Mutational analysis of a minibinder against Enterococcus FliS

Target, the flagellar protein FliS from Enterococcus: MNYSVYQNNYLANEVMQASPKRLIELLLEGCIKNLKQAALAIDREDVNLAHNKLVRAQDIISELRYSINEEVGGEVAQQFIQLYEYINNQLLLANLKKDKVVVEKIEGMVEELLATWKQLEV

Starting binder, 71 residues: MTEDDRRLAIRLILIYVPGGDSPAAKRLRKKIKSGDLTYEDAREIVKEYYEEGQLTEEDYEFLIKLIEKFR

Structure prediction before any mutation:
Amino acid sequence: MNYSVYQNNYLANEVMQASPKRLIELLLEGCIKNLKQAALAIDREDVNLAHNKLVRAQDIISELRYSINEEVGGEVAQQFIQLYEYINNQLLLANLKKDKVVVEKIEGMVEELLATWKQLEV
Amino acid sequence: MTEDDRRLAIRLILIYVPGGDSPAAKRLRKKIKSGDLTYEDAREIVKEYYEEGQLTEEDYEFLIKLIEKFR
């Protein structure tokens, strides 16, 4: 796959123009893409690619986690923080063990999270 | 930079550049947790990605122009 300047410009421009809700959707979509690519890399025994994709997924989840203002958030914010921390702990373990089953389980959880985000009214 | 600008800059870099454990990636990861990314941090991280061979010159120049909007 050739990652051209035009594809990168489209994504970058979408990020710069995105509503707060849409930006979270873009991050979750990116996370899911990286998790799917990691699972494929594990099947191919491409340890470096699997590592790089899992670490990118973890970095995306970390951004979502640390963007939550804990001082202002209520019970819902604390639930999201706990969920993001659980996801990253599981991805850390899956990356250490190259455990595709855990990667696919977490990918499914992020897909559910994205589906929930999309149902929220803007 | 406002708090919203710092988060948008982090997210722009996360979407635009590849993952991994390079020095640039580690610096970005630290700024995600701390949340104290400055305009100069963002420029430096993108420059480091370019120097590491992870961005073409065209992608580097485009991303730097977008980051200038956070000045």

The site is mostly helical. On the target, it combines a largely nonpolar patch (Leu11, Ala12, Val15, Met16, Leu23, Leu27) with a polar stretch that includes His51, Arg56, Asp59, Glu63 and Ser67. The binder meets it with helices 1, 2 and 4 and the loop after helix 1. All structures here are computed, and every effect on binding is a prediction drawn from them. Each round mutates the best design so far, called the baseline.

Round 1 tests Leu14→Phe in binder helix 1. The leucine packs against target Arg56 and Glu63, and its backbone hydrogen-bonds to Arg56. Predicted affinity relative to the baseline is much lower. The variant has no reliable pose, possibly because a rigid ring cannot fit the space that leucine fills.

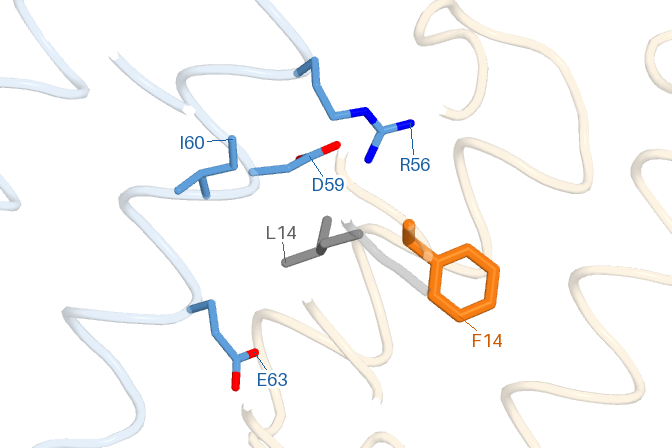
Leu14→Phe near target Arg56, Asp59, Ile60 and Glu63, with the old side chain gray, the new one orange and target residues blue. Dashes in these pictures mark polar contacts in a single prediction; the text follows the consensus of the predictions, so the two can differ.

Round 2 replaces the same leucine, lying between target Arg56 and Glu63, through Leu14→Glu. This variant is predicted to bind far worse. Its placement is again uncertain. A carboxylate would probably be repelled by target Asp59 and Glu63, and the two rounds together suggest a need for a moderately sized nonpolar side chain.

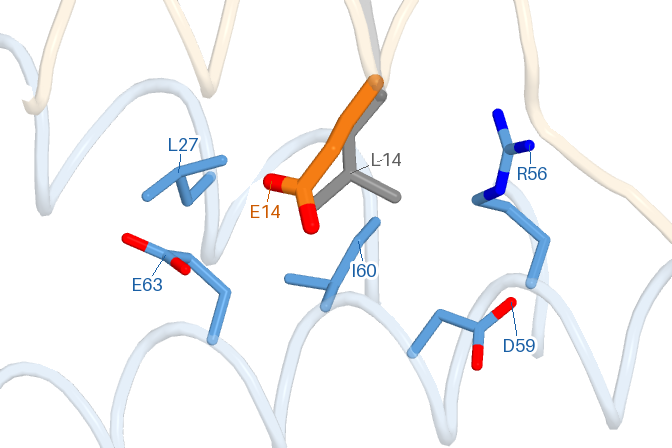
Leu14→Glu overlaid on the baseline pose, with target Leu27, Arg56, Asp59, Ile60 and Glu63.

Round 3 introduces Gly20→Leu in the binder loop, where glycine only grazes target Asn52 and Val55. In the model, the variant seems to bind much less strongly than the baseline. No dependable complex emerges. The loop may need glycine's backbone freedom or may lack room for a side chain.

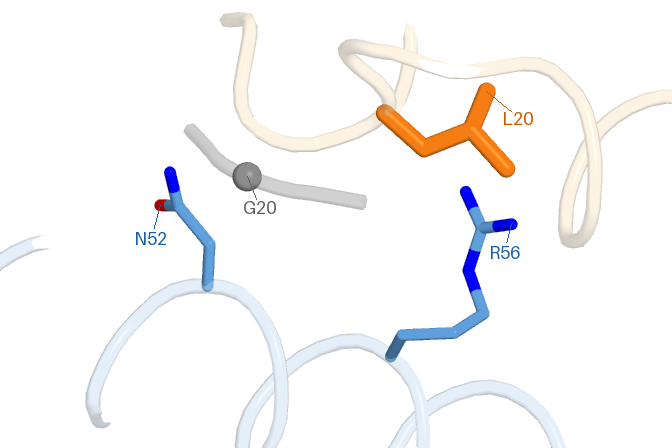
Gly20→Leu overlaid on the baseline pose, with target Asn52 and Arg56.

Round 4 examines Val17→Asn, also in the loop. The binder's valine contacts target Arg56 through a backbone hydrogen bond. Computed affinity falls far below the baseline. The bond survives and binder Arg29 adds packing on target Asp59, so the contacts do not explain the drop. A polar side chain may suit this loop position poorly.

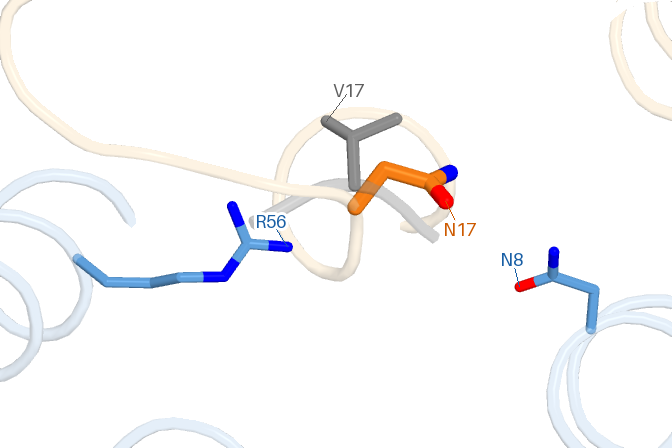
Val17→Asn with target Asn8 and Arg56.

Round 5 makes Arg29→His in binder helix 2, where arginine forms a salt bridge with target Asp59. The variant is expected to bind much worse. Histidine packs on target Val55 and Asp59 and hydrogen-bonds to the latter, but the salt bridge is gone. Among other shifts, binder Leu14 loses its backbone bond to target Arg56. A short, mostly neutral ring is probably a poor substitute for arginine's reach and charge.

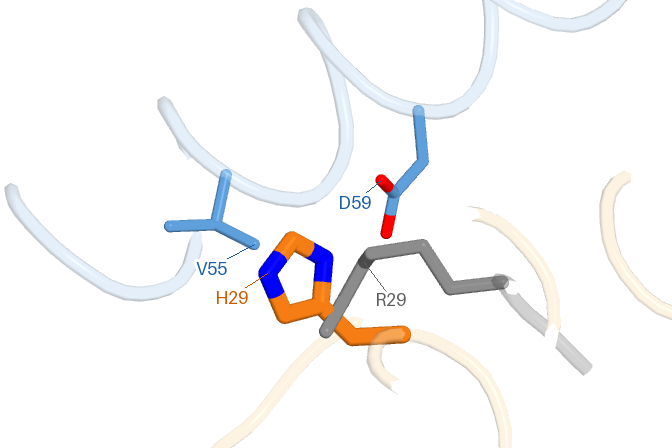
Arg29→His with target Val55 and Asp59.

Round 6 tests Arg11→Pro in binder helix 1. The arginine packs on target Leu23, Leu27 and Glu63, pairs with the Glu63 charge and hydrogen-bonds to Ser67. Modeled binding appears far weaker than the baseline's. Proline keeps only the leucine contacts, and binder Arg7 and Ile15 also lose packing. Proline cannot donate a backbone hydrogen bond, so distortion of the helix is a likely cause.

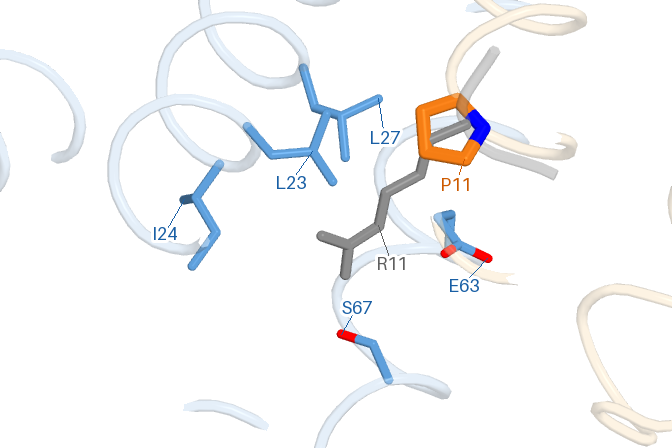
Arg11→Pro with target Leu23, Ile24, Leu27, Glu63 and Ser67.

Round 7 combines Arg7→Val/Arg29→Gln/Tyr49→Arg. Binder Arg7, in helix 1, forms a salt bridge with target Glu63 and packs on Tyr66 and Ser67. Binder Arg29 pairs with target Asp59, and Tyr49, in helix 3, lightly contacts target Arg56. Predicted affinity is much lower, and the pose is unresolved. Removing two salt bridges while placing a positive charge near target Arg56 could account for this, although no single mutation can be blamed.

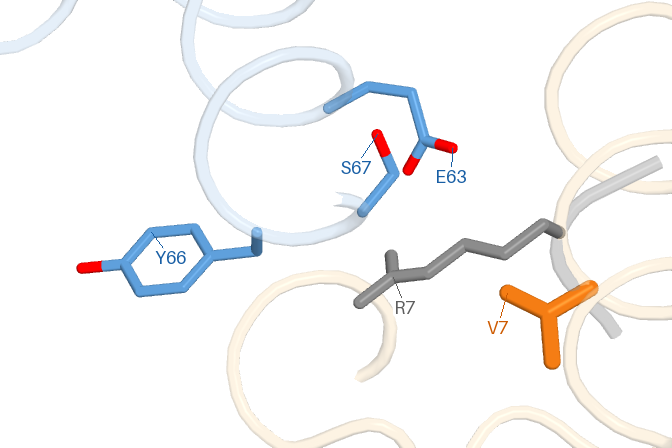
Arg7→Val overlaid on the baseline pose, with target Glu63, Tyr66 and Ser67.

Round 8 introduces Asp59→Asn in binder helix 4, where the aspartate hydrogen-bonds to target Asn8. The variant is predicted to bind better and becomes the baseline. The new asparagine makes only marginal contact with target Asn8, so the contacts offer no explanation. Removing a negative charge at the edge of the site may help.

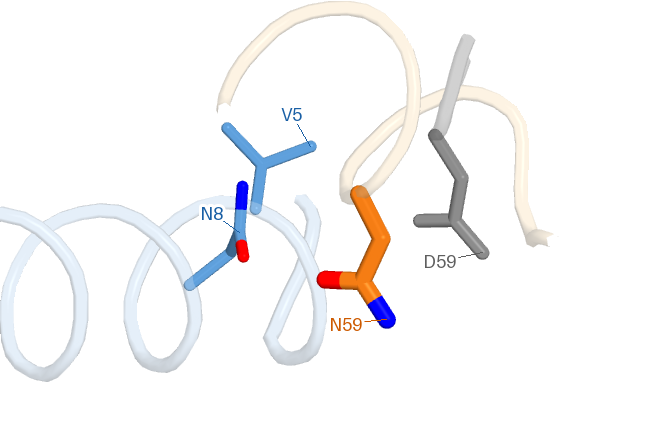
Binder Asp59→Asn with target Val5 and Asn8.

Round 9 examines Ile32→Arg in binder helix 2. The isoleucine rests against target Ser62 and Glu63. The variant seems, by prediction, to bind far less strongly than the baseline. It cannot be placed with confidence. Despite the nearby target acids, this position appears to call for compact nonpolar packing more than a long, charged side chain.

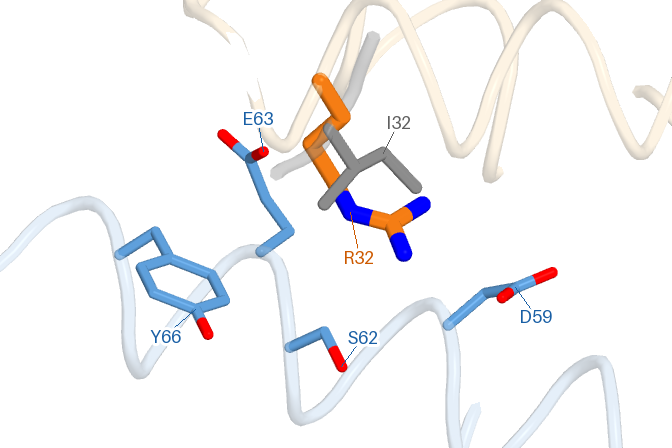
Ile32→Arg with target Asp59, Ser62, Glu63 and Tyr66.

Round 10 combines Arg11→Tyr/Pro18→Glu/Arg29→Lys. Binder Arg11 contacts target Leu27, Glu63 and Ser67, the backbone of loop residue Pro18 hydrogen-bonds to target Arg56, and binder Arg29 pairs with target Asp59. Computed affinity is far lower than the baseline's. No reliable pose is found. Crowding by tyrosine, a loosened loop and lysine's shorter reach are all plausible causes that this round cannot separate.

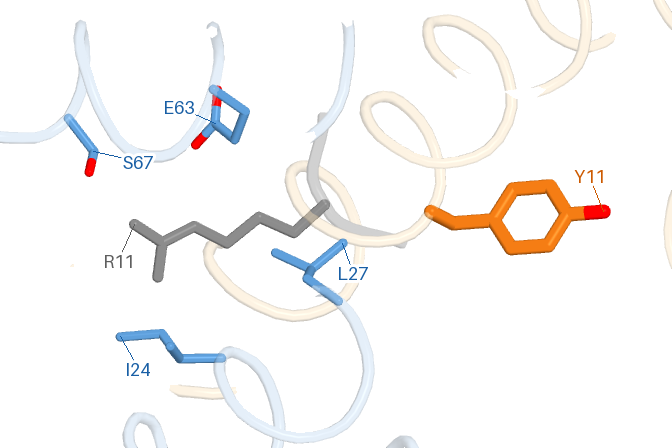
Arg11→Tyr overlaid on the baseline pose, with target Ile24, Leu27, Glu63 and Ser67.

Round 11 tests Val17→Glu at the binder loop position whose backbone bonds to target Arg56. The variant is expected to bind worse. Glutamate keeps that bond and adds a salt bridge to Arg56. Several contacts form elsewhere, while binder Phe62 loses its packing on target Met16. As with asparagine, the cost of accommodating a polar group here may outweigh any gain.

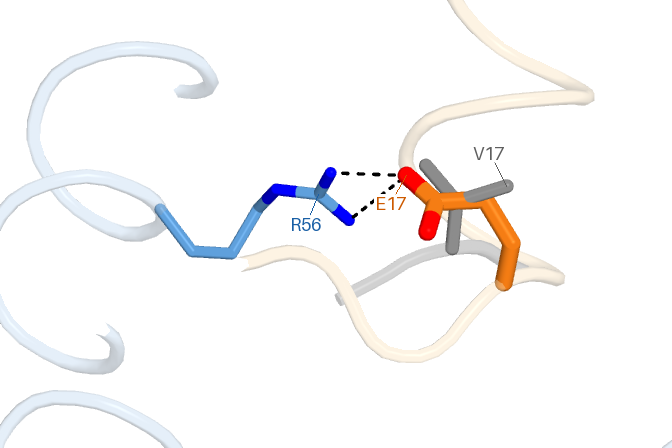
Val17→Glu with target Arg56.

Round 12 makes Asp21→Ser in the binder loop. The aspartate both packs against and hydrogen-bonds to target His51. Binding in the model appears weaker than the baseline's. Serine retains a hydrogen bond but not the packing, which suggests that aspartate's greater size or its charge helps it engage the histidine.

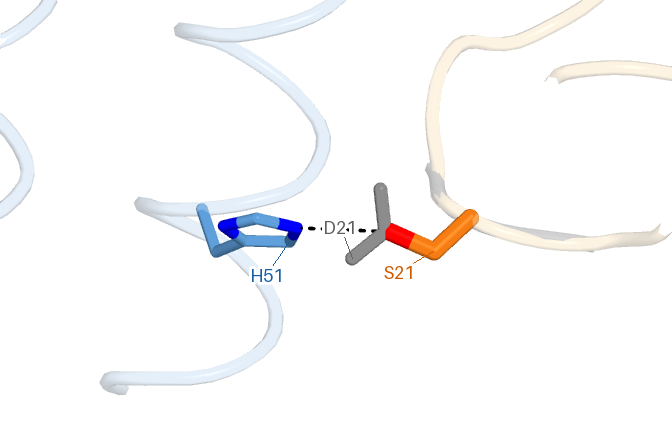
Asp21→Ser with target His51.

Round 13 introduces Val17→Ala, again at the binder valine that bonds to target Arg56 through its backbone. Predicted affinity is higher, and the mutation is carried forward alongside Asp59→Asn. The backbone bond remains. Binder Arg29 gains packing on target Asp59, but it also did so with Val17→Asn, so that is unlikely to be the reason. The position 17 variants instead suggest that a small nonpolar side chain best lets the backbone meet target Arg56.

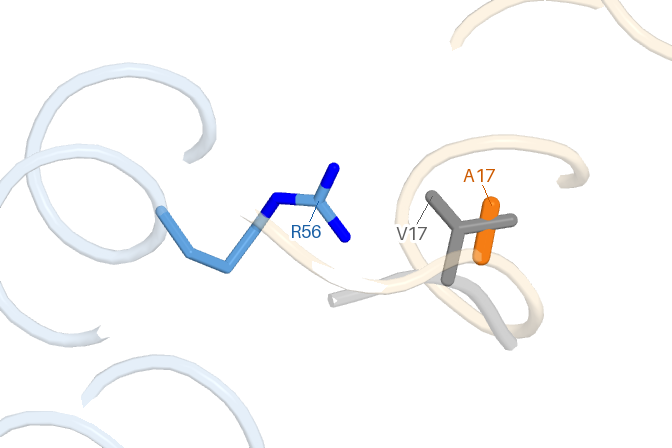
Val17→Ala with target Arg56.

Round 14 examines Leu8→Lys in binder helix 1, where leucine just brushes target Leu23. The variant is predicted to bind about as well, and the baseline is kept. Lysine sits loosely near target Met16 and Leu23, and binder Lys69 gains packing on Met16. With so little contact from either side chain, the position seems tolerant in this setting.

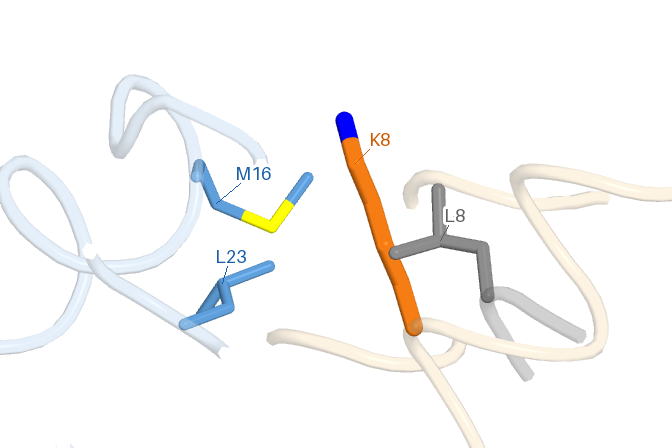
Leu8→Lys with target Met16 and Leu23.

Round 15 tests Pro18→Lys. This binder loop proline hydrogen-bonds to target Arg56 through its backbone. In the model, the variant seems to bind much less strongly than the baseline. Its binding mode is uncertain. Proline probably holds the loop in shape, which would also fit round 10, and lysine may additionally be repelled by target Arg56.

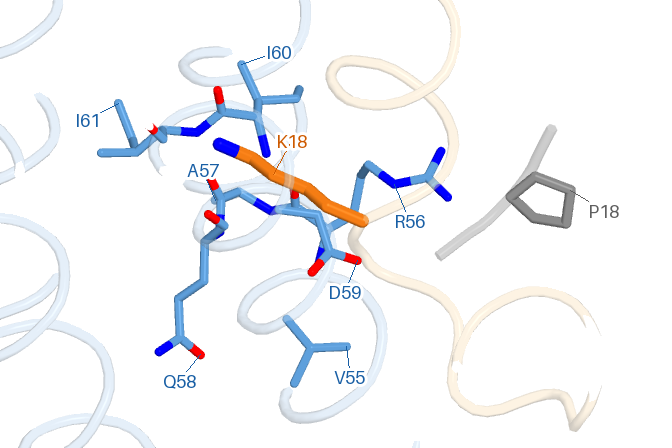
Pro18→Lys overlaid on the baseline pose, with target residues Val55 through Ile61.

Round 16 combines Arg7→Leu/Ile15→Leu/Arg29→Lys. In the baseline, binder Arg7 pairs with target Glu63, packs on it and on Tyr66 and Ser67, and hydrogen-bonds to the Tyr66 backbone. Binder Ile15, in helix 1, packs on target Leu11 and Leu26, while Arg29 pairs with target Asp59. Computed affinity is much lower. The binder shifts, its Leu15 moves onto target Leu27, and its Leu7 and Lys29 make only faint contact. Losing both salt bridges may contribute, but the effects are not isolated.

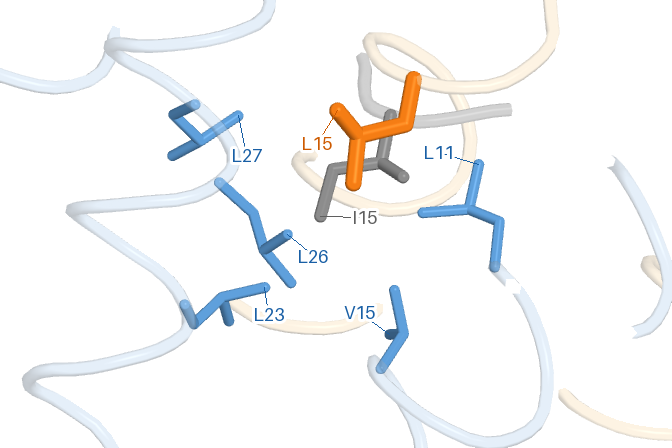
Ile15→Leu with target Leu11, Val15, Leu23, Leu26 and Leu27.

Round 17 combines Leu8→Lys/Arg11→Ala/Tyr16→Phe, all in binder helix 1. Leu8 grazes target Leu23, and Arg11 packs on target Leu27 and Glu63, with a salt bridge to Glu63 and a hydrogen bond to Ser67. Binder Tyr16 packs on target Leu11 and Val15 and hydrogen-bonds to the Ala12 backbone. The variant is predicted to bind better and becomes the baseline.

Binder Lys8 now packs on target Val15 and Met16 and hydrogen-bonds to the backbones of Met16 and Ala18. Binder Ala11 rests on target Leu23 and Leu27, and Phe16 on target Asn8, Leu11 and Ala12. Binder Arg7 exchanges its salt bridge and Tyr66 contacts for a bond to the target Ser67 backbone. Helix 1 may settle better on the nonpolar patch, even without either salt bridge to target Glu63. Leu8→Lys alone made little difference, so the gain presumably requires at least one of its partners.

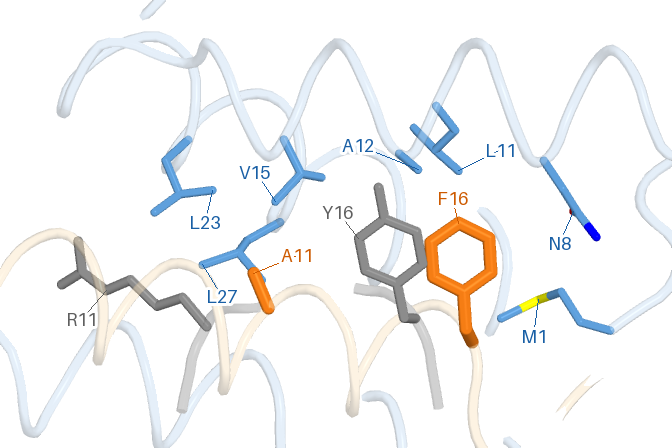
Arg11→Ala and Tyr16→Phe with target Met1, Asn8, Leu11, Ala12, Val15, Leu23 and Leu27.

Round 18 makes Lys33→Glu in binder helix 2, where lysine packs on target Tyr66. Modeled binding appears about as strong as the baseline's, and the mutation is not retained. Glutamate also packs on Tyr66, and binder Leu66 gains contact with target Met16. The ring probably relies on the side chain's carbon stem, whichever charge it carries.

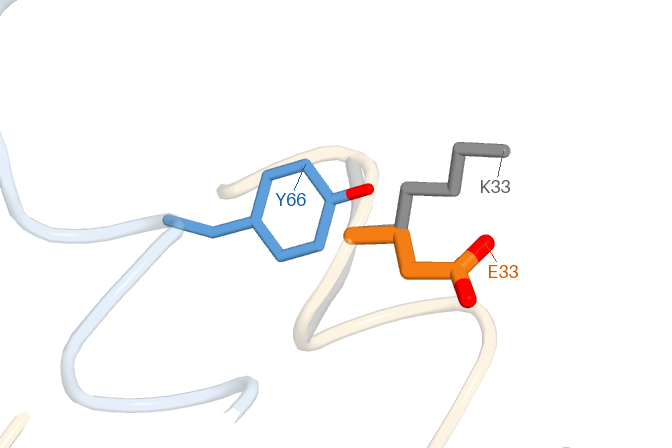
Lys33→Glu with target Tyr66.

The best design overall is the round 17 variant, carrying Leu8→Lys/Arg11→Ala/Tyr16→Phe/Val17→Ala/Asp59→Asn. It has a confidently modeled interface and is predicted to bind far better than the starting design.

Final binder: MTEDDRRKAIALILIFAPGGDSPAAKRLRKKIKSGDLTYEDAREIVKEYYEEGQLTEENYEFLIKLIEKFR

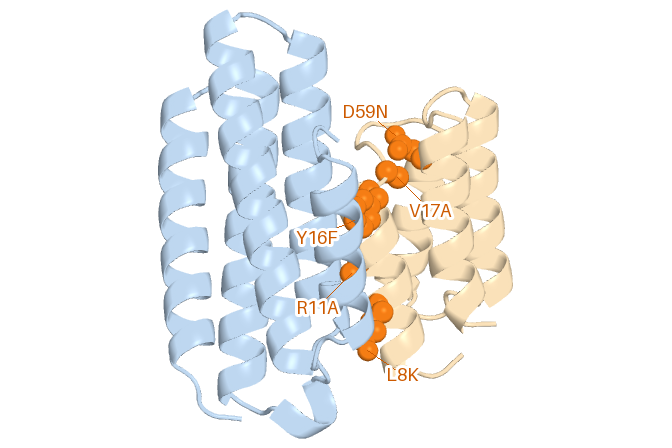
The final complex, with the target pale blue, the binder pale orange and side chains that differ from the start as orange spheres.

The predictions favor a binder that surrounds target Arg56 with backbone hydrogen bonds, supplied here by positions 13, 14, 17 and 18 and supplemented by Tyr49. They favor leucine at binder position 14 and a loop with alanine at 17, proline at 18, glycine at 20 and aspartate at 21, the last facing target His51. In helix 2, they favor arginine at 29 opposite target Asp59 and isoleucine at 32 against target Ser62 and Glu63. Position 33 accepts either charge, and binder position 59 does better as a neutral amide than as an acid.

On the target's nonpolar patch, the predictions favor Lys8, Ala11 and Phe16 as a set, supported by binder Leu12, Ile15 and helix 4. Salt bridges to target Glu63 appear dispensable in that arrangement. They disfavor proline at binder position 11, an aromatic ring or acid at 14, polar side chains at 17, lysine at 18, bulk at 20 and arginine at 32, even where a new charge pair looks available.